User: The target is Glycopeptide, from Agaricomycetes.

Target sequence: MFSLLLSTVLLAVIGAHAETHEVTFTNNCGFGTPMLIQGPNVLSTGGTFVSNGPLISAIAYLQTGKTAFLPYISLETSANAYIFEGSCGFNGEGCTLVETTLVNPTTPGSGSSTDLSLIPPHSFSVTTGFGYFSGCDNTGADCTSAGCVTAFDTPDQTDRQVACQSDNVNLAITFCD

Starting minibinder: MYRQIFINAKDGKKAVISQAPDGKILIRVFNDGKIEEIFIDDKEEAEKIMDKAIKAVKKLLER

The two are predicted to dock like this:
Amino acid sequence: MFSLLLSTVLLAVIGAHAETHEVTFTNNCGFGTPMLIQGPNVLSTGGTFVSNGPLISAIAYLQTGKTAFLPYISLETSANAYIFEGSCGFNGEGCTLVETTLVNPTTPGSGSSTDLSLIPPHSFSVTTGFGYFSGCDNTGADCTSAGCVTAFDTPDQTDRQVACQSDNVNLAITFCD
Amino acid sequence: MYRQIFINAKDGKKAVISQAPDGKILIRVFNDGKIEEIFIDDKEEAEKIMDKAIKAVKKLLER
């Protein structure tokens, strides 16, 4: 009984892995590189990213500046490093930040959440916005200036967070729209 | 401009060293889903650390 129950549960869990979320970018600035980042990982530099499962605690911003990437890739070691300069820090420091978690809700209020942040060390850089699609369509936020009321200036402004309770919701991020 | 060094270690640990335009450094170390942060506000210390880190990366590039 225990082994059979485990096998049945595993098949159901495998079916649940069909959860997906897309993040798309539209850059109307004529410059810069969109960045989608989760922890230390660059998930996209402007292409559509598809998460197979939840996308937890990702950030996005538009990297600007004239400094080229100096990537180092060693075929002889498993370690690598590169030097990079830009107007934004790796975690969006100095720039307008998008913060997002895309996840299918399991209880009321446990779904996706996205916001814009200007909390220091972040600051306004370019008009930045987002909107949900394939669920919660056209629900989002747009920040067009350093004085916008749609982005966090302090951590306690939780009403500036934008929730979505739709399964498999997607996110569109825009710059200079 | 921010100057930044991204390091991917052999054991899967990662680090990002970011020097802000005011010269201050933030080091983020990512280890098994945990993030540790080190702030270096002293300008002279920050310059020494960044110089050492850049030299180490350039040494890797020369191999």

All structures and binding effects here are computed rather than measured, so they may be mistaken.

The first trial changes the binder's Q to V at position 4 and V to Y at position 16. What happens?

Advisor: The pair is predicted to bind much more weakly. In the starting binder, Q4 on the first strand hydrogen-bonds to the backbone of target C88 and F90, while V16 on the second strand rests against F90. The variant cannot be placed reliably on the target, and this trial alone cannot separate the substitutions. The starting design remains the current lead.

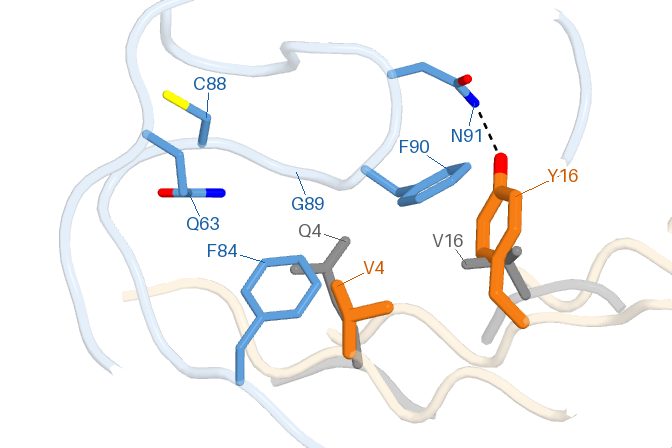
Q to V at position 4 and V to Y at position 16, with old side chains gray, new ones orange and target residues, including F84, C88 and F90, blue. Throughout, dashed lines are the polar contacts of just the one model drawn; the discussion ignores those that don't recur across predictions.

User: What about Q to V at position 4 alone?

Advisor: Predicted binding is again much weaker, with no dependable pose, so this substitution is enough to do the damage. Valine is shorter than glutamine and has no amide, so it probably fails to replace the hydrogen bonds to the target loop carrying C88 and F90.

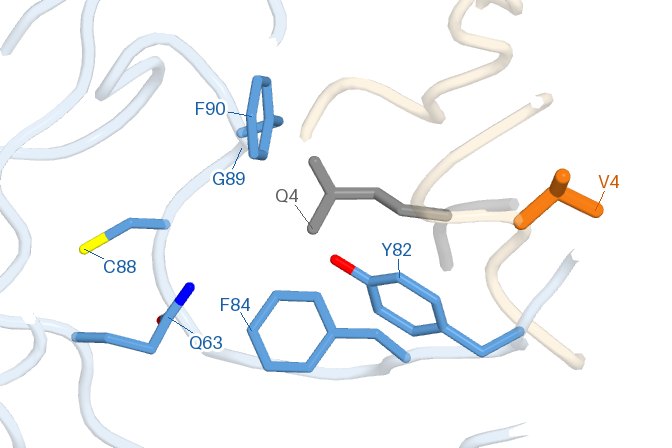
Q to V at position 4, laid onto the earlier design's pose, with target F84, C88, G89 and F90.

User: And K to D at position 10?

Advisor: The prediction is essentially unchanged, so K10 stays. This binder loop residue only grazes target T77, S78 and A79, and aspartate settles against S78. Since reversing the charge matters so little, the site seems peripheral.

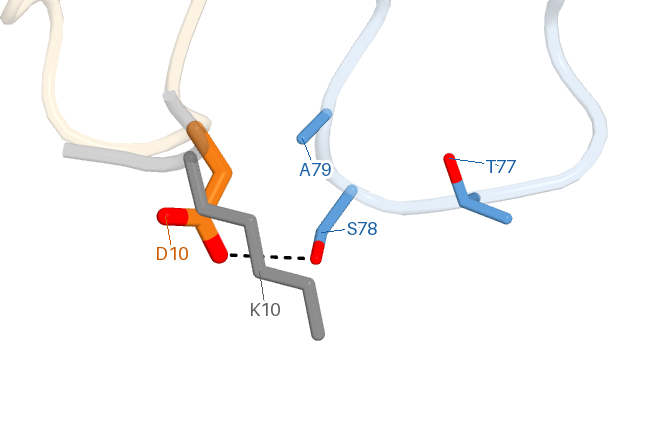
K to D at position 10, beside target T77, S78 and A79.

User: How does F to L at position 6 fare with V to L at position 16?

Advisor: This variant is predicted to bind more tightly and becomes the current lead. On the first strand, L6 keeps the backbone hydrogen bond to target Y82 and the contacts with Y82 and F90, but gives up F84. L16 meets target F90, as valine did. Elsewhere, binder L61 gains target L70, while binder M1, R28 and F30 lose target G65, N91 and G39, respectively. A smaller side chain at 6 and a longer one at 16 may fit better around F90, though neither can be credited alone.

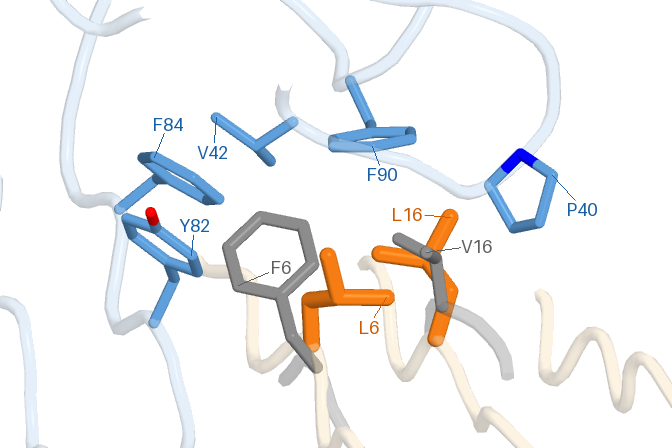
F to L at position 6 and V to L at position 16, with target Y82, F84 and F90.

User: What does K to D at position 10 do in this new background?

Advisor: It is predicted to bind about as tightly as the current lead and is not kept. Aspartate lies against target T77 and S78, where lysine only brushes S78, but closer contact with this polar loop appears to add little.

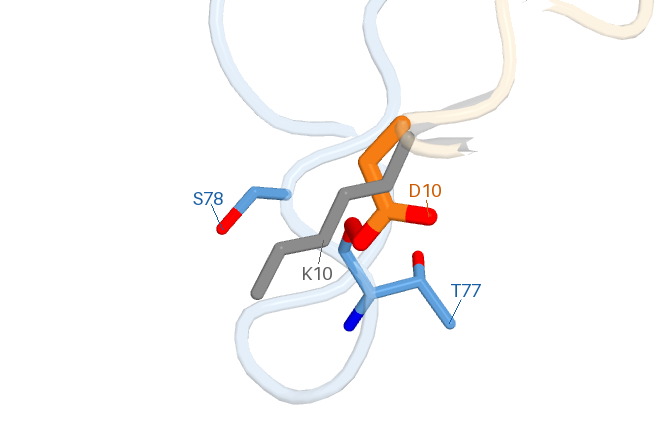
K to D at position 10, beside target T77 and S78.

User: What comes of A to F at position 9?

Advisor: Tighter binding is predicted, and F9 joins the current lead. Both alanine and phenylalanine at this first-strand position make only glancing contact with target A79, so the contacts do not explain the gain.

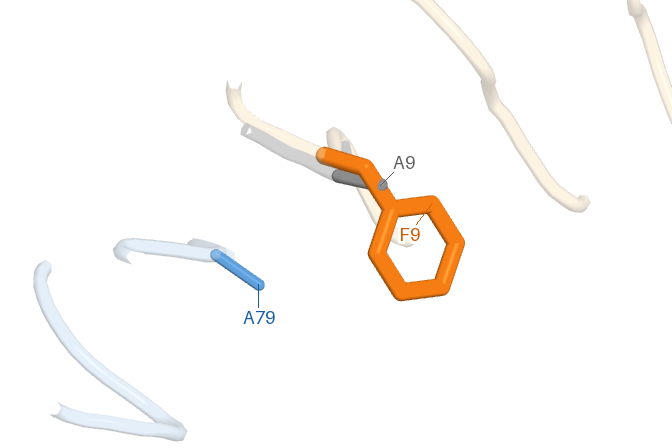
A to F at position 9, near target A79.

User: And L to A at position 60?

Advisor: Predicted binding holds about level, and the current lead keeps L60. This helix position touches target I73 with either residue, which suggests that leucine's extra bulk is dispensable.

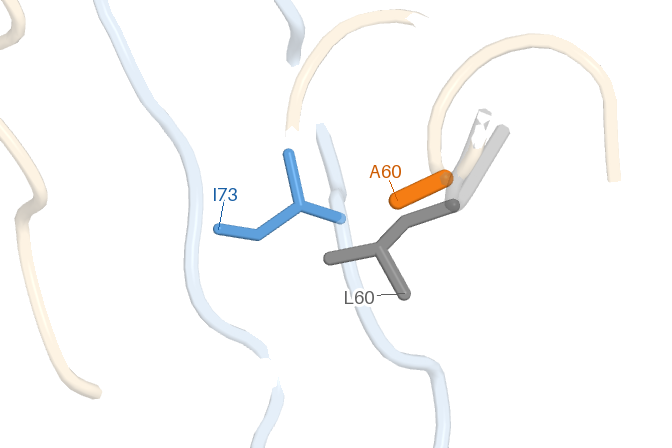
L to A at position 60, with target I73.

User: How about M to H at position 1?

Advisor: There is no appreciable change in predicted binding, so M1 stays. At the binder's N-terminus, histidine lies against target E85 and G86 just as methionine does, so that contact does not seem to need a hydrophobic side chain.

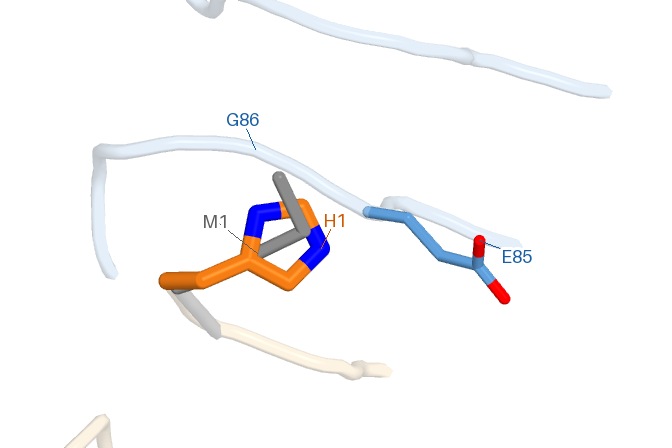
M to H at position 1, with target E85 and G86.

User: What happens with Q to W at position 4?

Advisor: The variant is predicted to bind more weakly and is set aside. Tryptophan keeps the backbone pairing with target F84, the contacts with F84, G89 and F90, and the hydrogen bond to C88. It also reaches target M35 and Y82, while binder R3 and I5 pick up target E85 and I83. However, the hydrogen bond to the F90 backbone disappears. Together with the valine result, this suggests that glutamine's polar fit matters more than added surface.

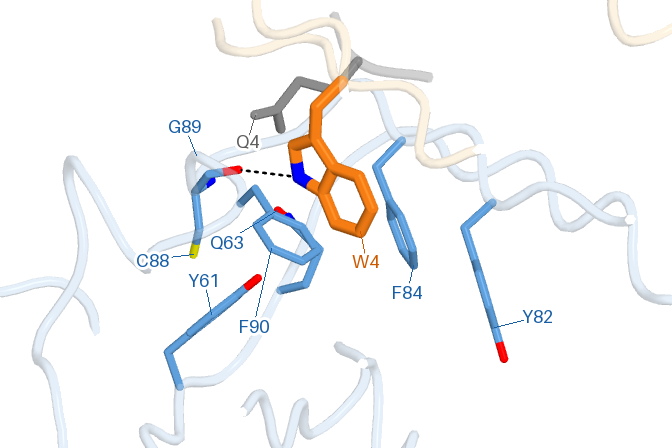
Q to W at position 4, among target Y82, F84, C88, G89 and F90.

User: And Y to H at position 2?

Advisor: Much weaker binding is predicted, so Y2 stays. On the first strand, tyrosine pairs its backbone with target G86 and lies along S87, C88 and G89. Histidine preserves all of this except the S87 contact. Its smaller, more polar ring may cover the loop less well, although that modest difference hardly explains so large a drop.

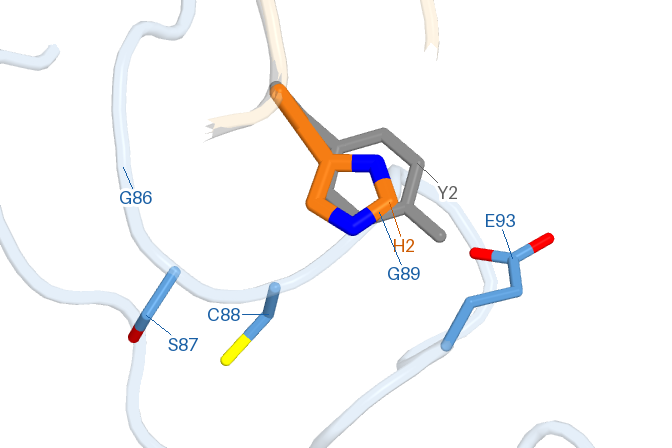
Y to H at position 2, with target G86, S87, C88 and G89.

User: What does M to N at position 1 do?

Advisor: It leaves predicted binding about where it was and is not carried forward. Asparagine touches target G86 but lets go of E85. As with histidine, the terminus appears tolerant.

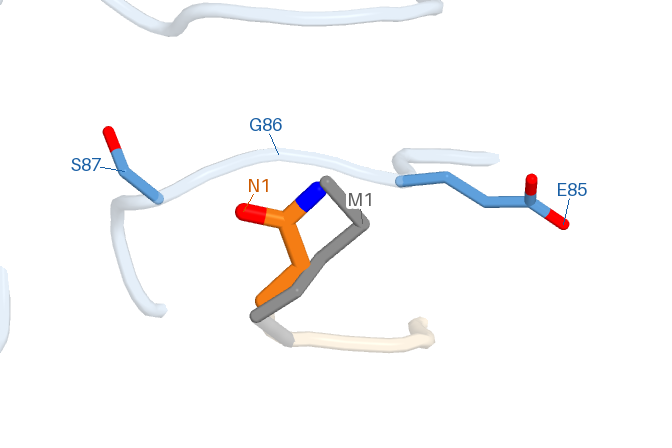
M to N at position 1, near target E85, G86 and S87.

User: How does L to G at position 6 fare?

Advisor: This design is predicted to bind far more weakly, and L6 is retained. The backbone hydrogen bond to target Y82 survives, but glycine has no side chain to set against the rings of Y82 and F90. Binder K10 and L60 also lose target S78 and I73, while R3 gains target E85. Both leucine and phenylalanine cover the aromatic patch, so lost hydrophobic contact is a likely cause, and glycine may also loosen the strand.

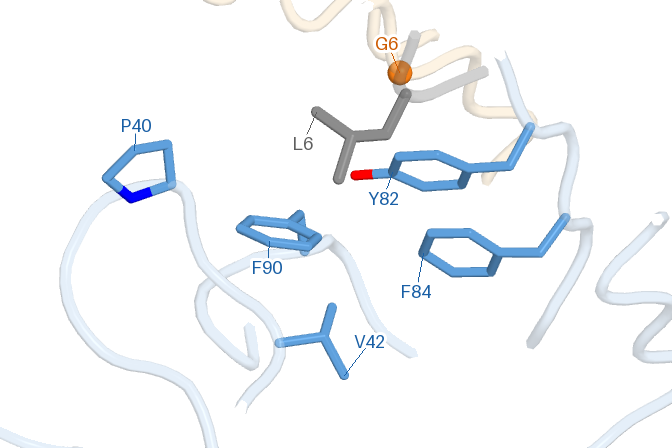
L to G at position 6, with target Y82, F84 and F90.

User: What about I to K at position 7?

Advisor: Binding is predicted to be much weaker, so I7 stays. From the first strand, isoleucine nestles against target I73, whereas lysine merely skims A79, N80 and A81. Binder K10 and L60 again lose their contacts, although R3 gains target E85 and R28 hydrogen-bonds to target N91. A charged side chain probably suits the nonpolar surface of I73 poorly.

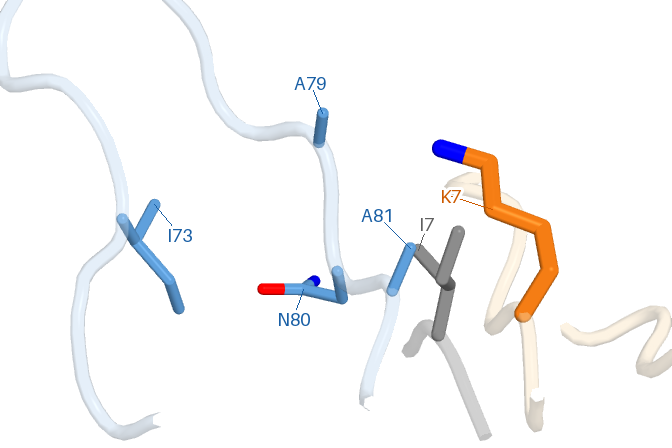
I to K at position 7, with target I73, A79, N80 and A81.

User: And I to W at position 7 with K to Q at position 10?

Advisor: Together they are predicted to bind more weakly, and neither is kept. Tryptophan makes only faint contact with target I73, N80 and A81, while Q10 keeps the contact with target S78 and adds a hydrogen bond to it. Because position 10 tolerates aspartate, I suspect the bulky ring at 7, which like lysine loses the close fit with I73. The trial does not isolate it, though.

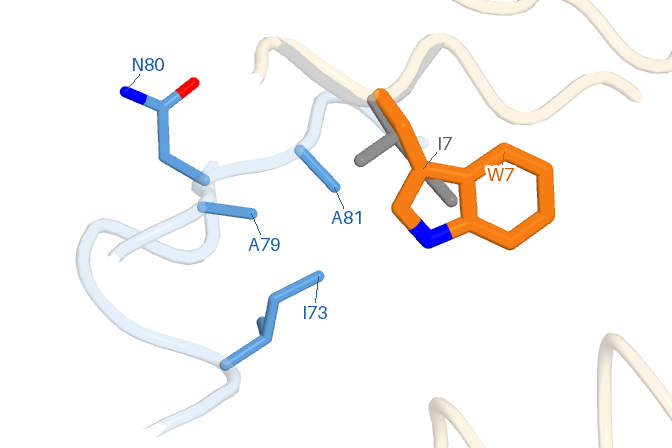
I to W at position 7, with target I73, A79, N80 and A81.

User: What comes of L to A at position 61?

Advisor: The variant is predicted to bind much more tightly, so A61 enters the current lead. Leucine at this helix position contacts target L70 and I73, and alanine keeps only L70. A smaller side chain may let the helix sit more comfortably against the target, but the contacts alone do not account for the gain.

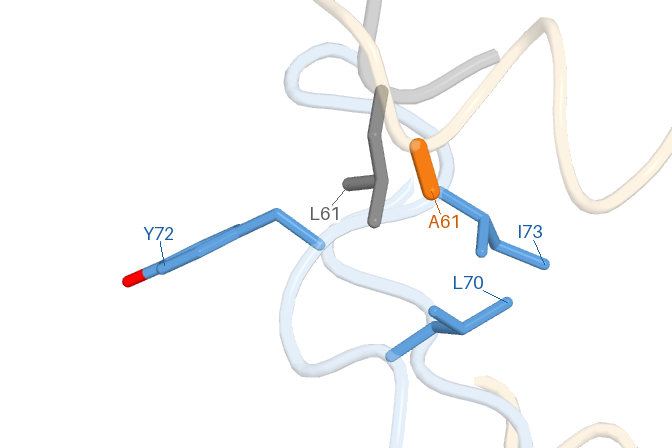
L to A at position 61, with target L70, Y72 and I73.

User: How about M to L at position 1 with I to R at position 5?

Advisor: The prediction is for much weaker binding, and both are dropped. In the current lead, M1 touches target E85 and G86, and I5 on the first strand lightly brushes target Y82 and I83. The variant has no trustworthy pose to compare. Position 1 accepts other residues, so arginine is the likelier cause, perhaps by bringing charge into a nonpolar spot, but it is not tested alone.

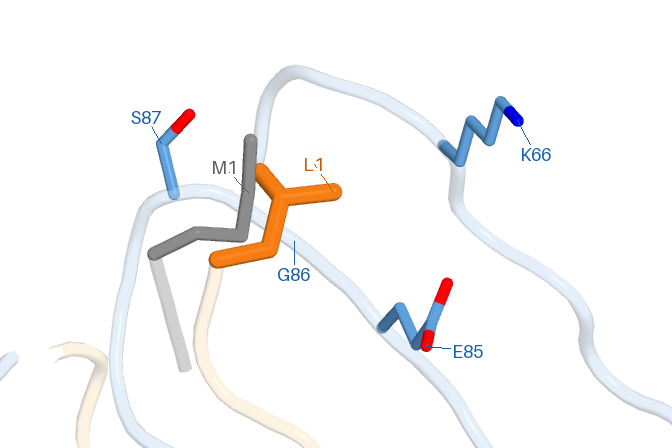
M to L at position 1, with target K66, E85, G86 and S87.

User: And V to M at position 57?

Advisor: It is predicted to bind more weakly, so V57 stays. From the helix, valine sits just within reach of target L70, I73, A81 and I83, while methionine presses on I73. The longer side chain may crowd this surface, which would agree with the result at position 61.

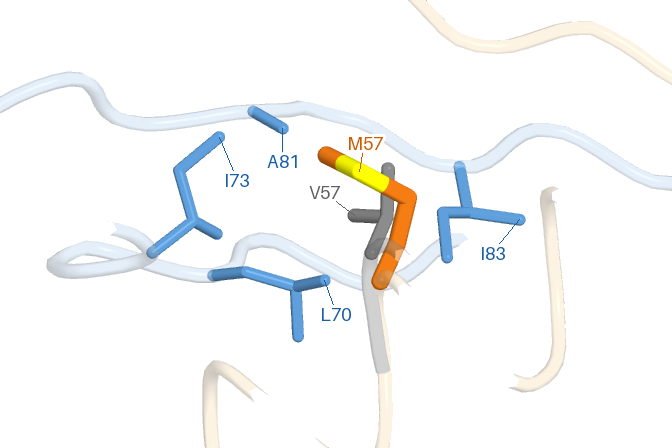
V to M at position 57, with target L70, I73, A81 and I83.

User: What happens with N to S at position 8 and A to L at position 61?

Advisor: This combination is predicted to bind far more weakly, and the current lead stands. On the first strand, serine keeps the backbone pairing with target N80 but loses asparagine's additional hydrogen bond and close contact with that residue. L61 touches target L70 as alanine does, and binder F9 gains contact with target A79. Restoring leucine undoes a large predicted gain and could explain the drop by itself, so the cost of serine is uncertain.

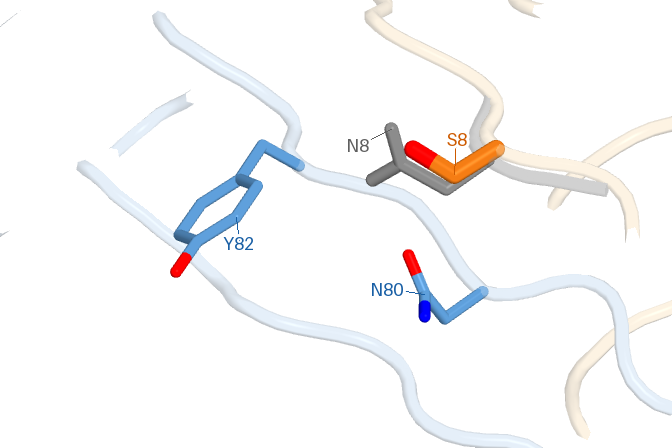
N to S at position 8, with target N80 and Y82.

User: Which design comes out best overall?

Advisor: It is the current lead, which is predicted to bind much more tightly than the start. It carries F to L at position 6, A to F at position 9, V to L at position 16 and L to A at position 61.

Final sequence: MYRQILINFKDGKKALISQAPDGKILIRVFNDGKIEEIFIDDKEEAEKIMDKAIKAVKKLAER

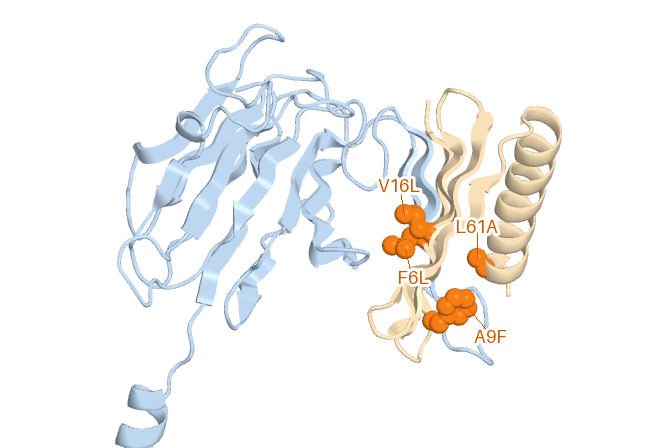
The whole final complex, with the target pale blue, the binder pale orange and the side chains that differ from the start as orange spheres.

User: What does this target want from a binder?

Advisor: The predictions favor a binder strand whose positions 2, 4, 6 and 8 pair with the backbone of target G86, F84, Y82 and N80. Along it, they prefer tyrosine at 2 to cover the target loop from S87 to G89, and glutamine at 4 to hydrogen-bond to the backbone of target C88 and F90. Leucines at 6 and 16 are favored as a pair around target F90, and isoleucine at 7 against target I73. Asparagine at 8 is sensible to keep, though its value is not isolated, and phenylalanine at 9 helps for unclear reasons.

On the helix, the predictions favor compact nonpolar residues near target L70 and I73, namely valine at 57 and alanine at 61. Binder positions 1, 10 and 60 tolerate the single substitutions tried. The things to avoid are histidine at 2, loss of the amide at 4, glycine at 6, lysine at 7, longer side chains at 57 and 61, and probably arginine at 5 and tryptophan at 7.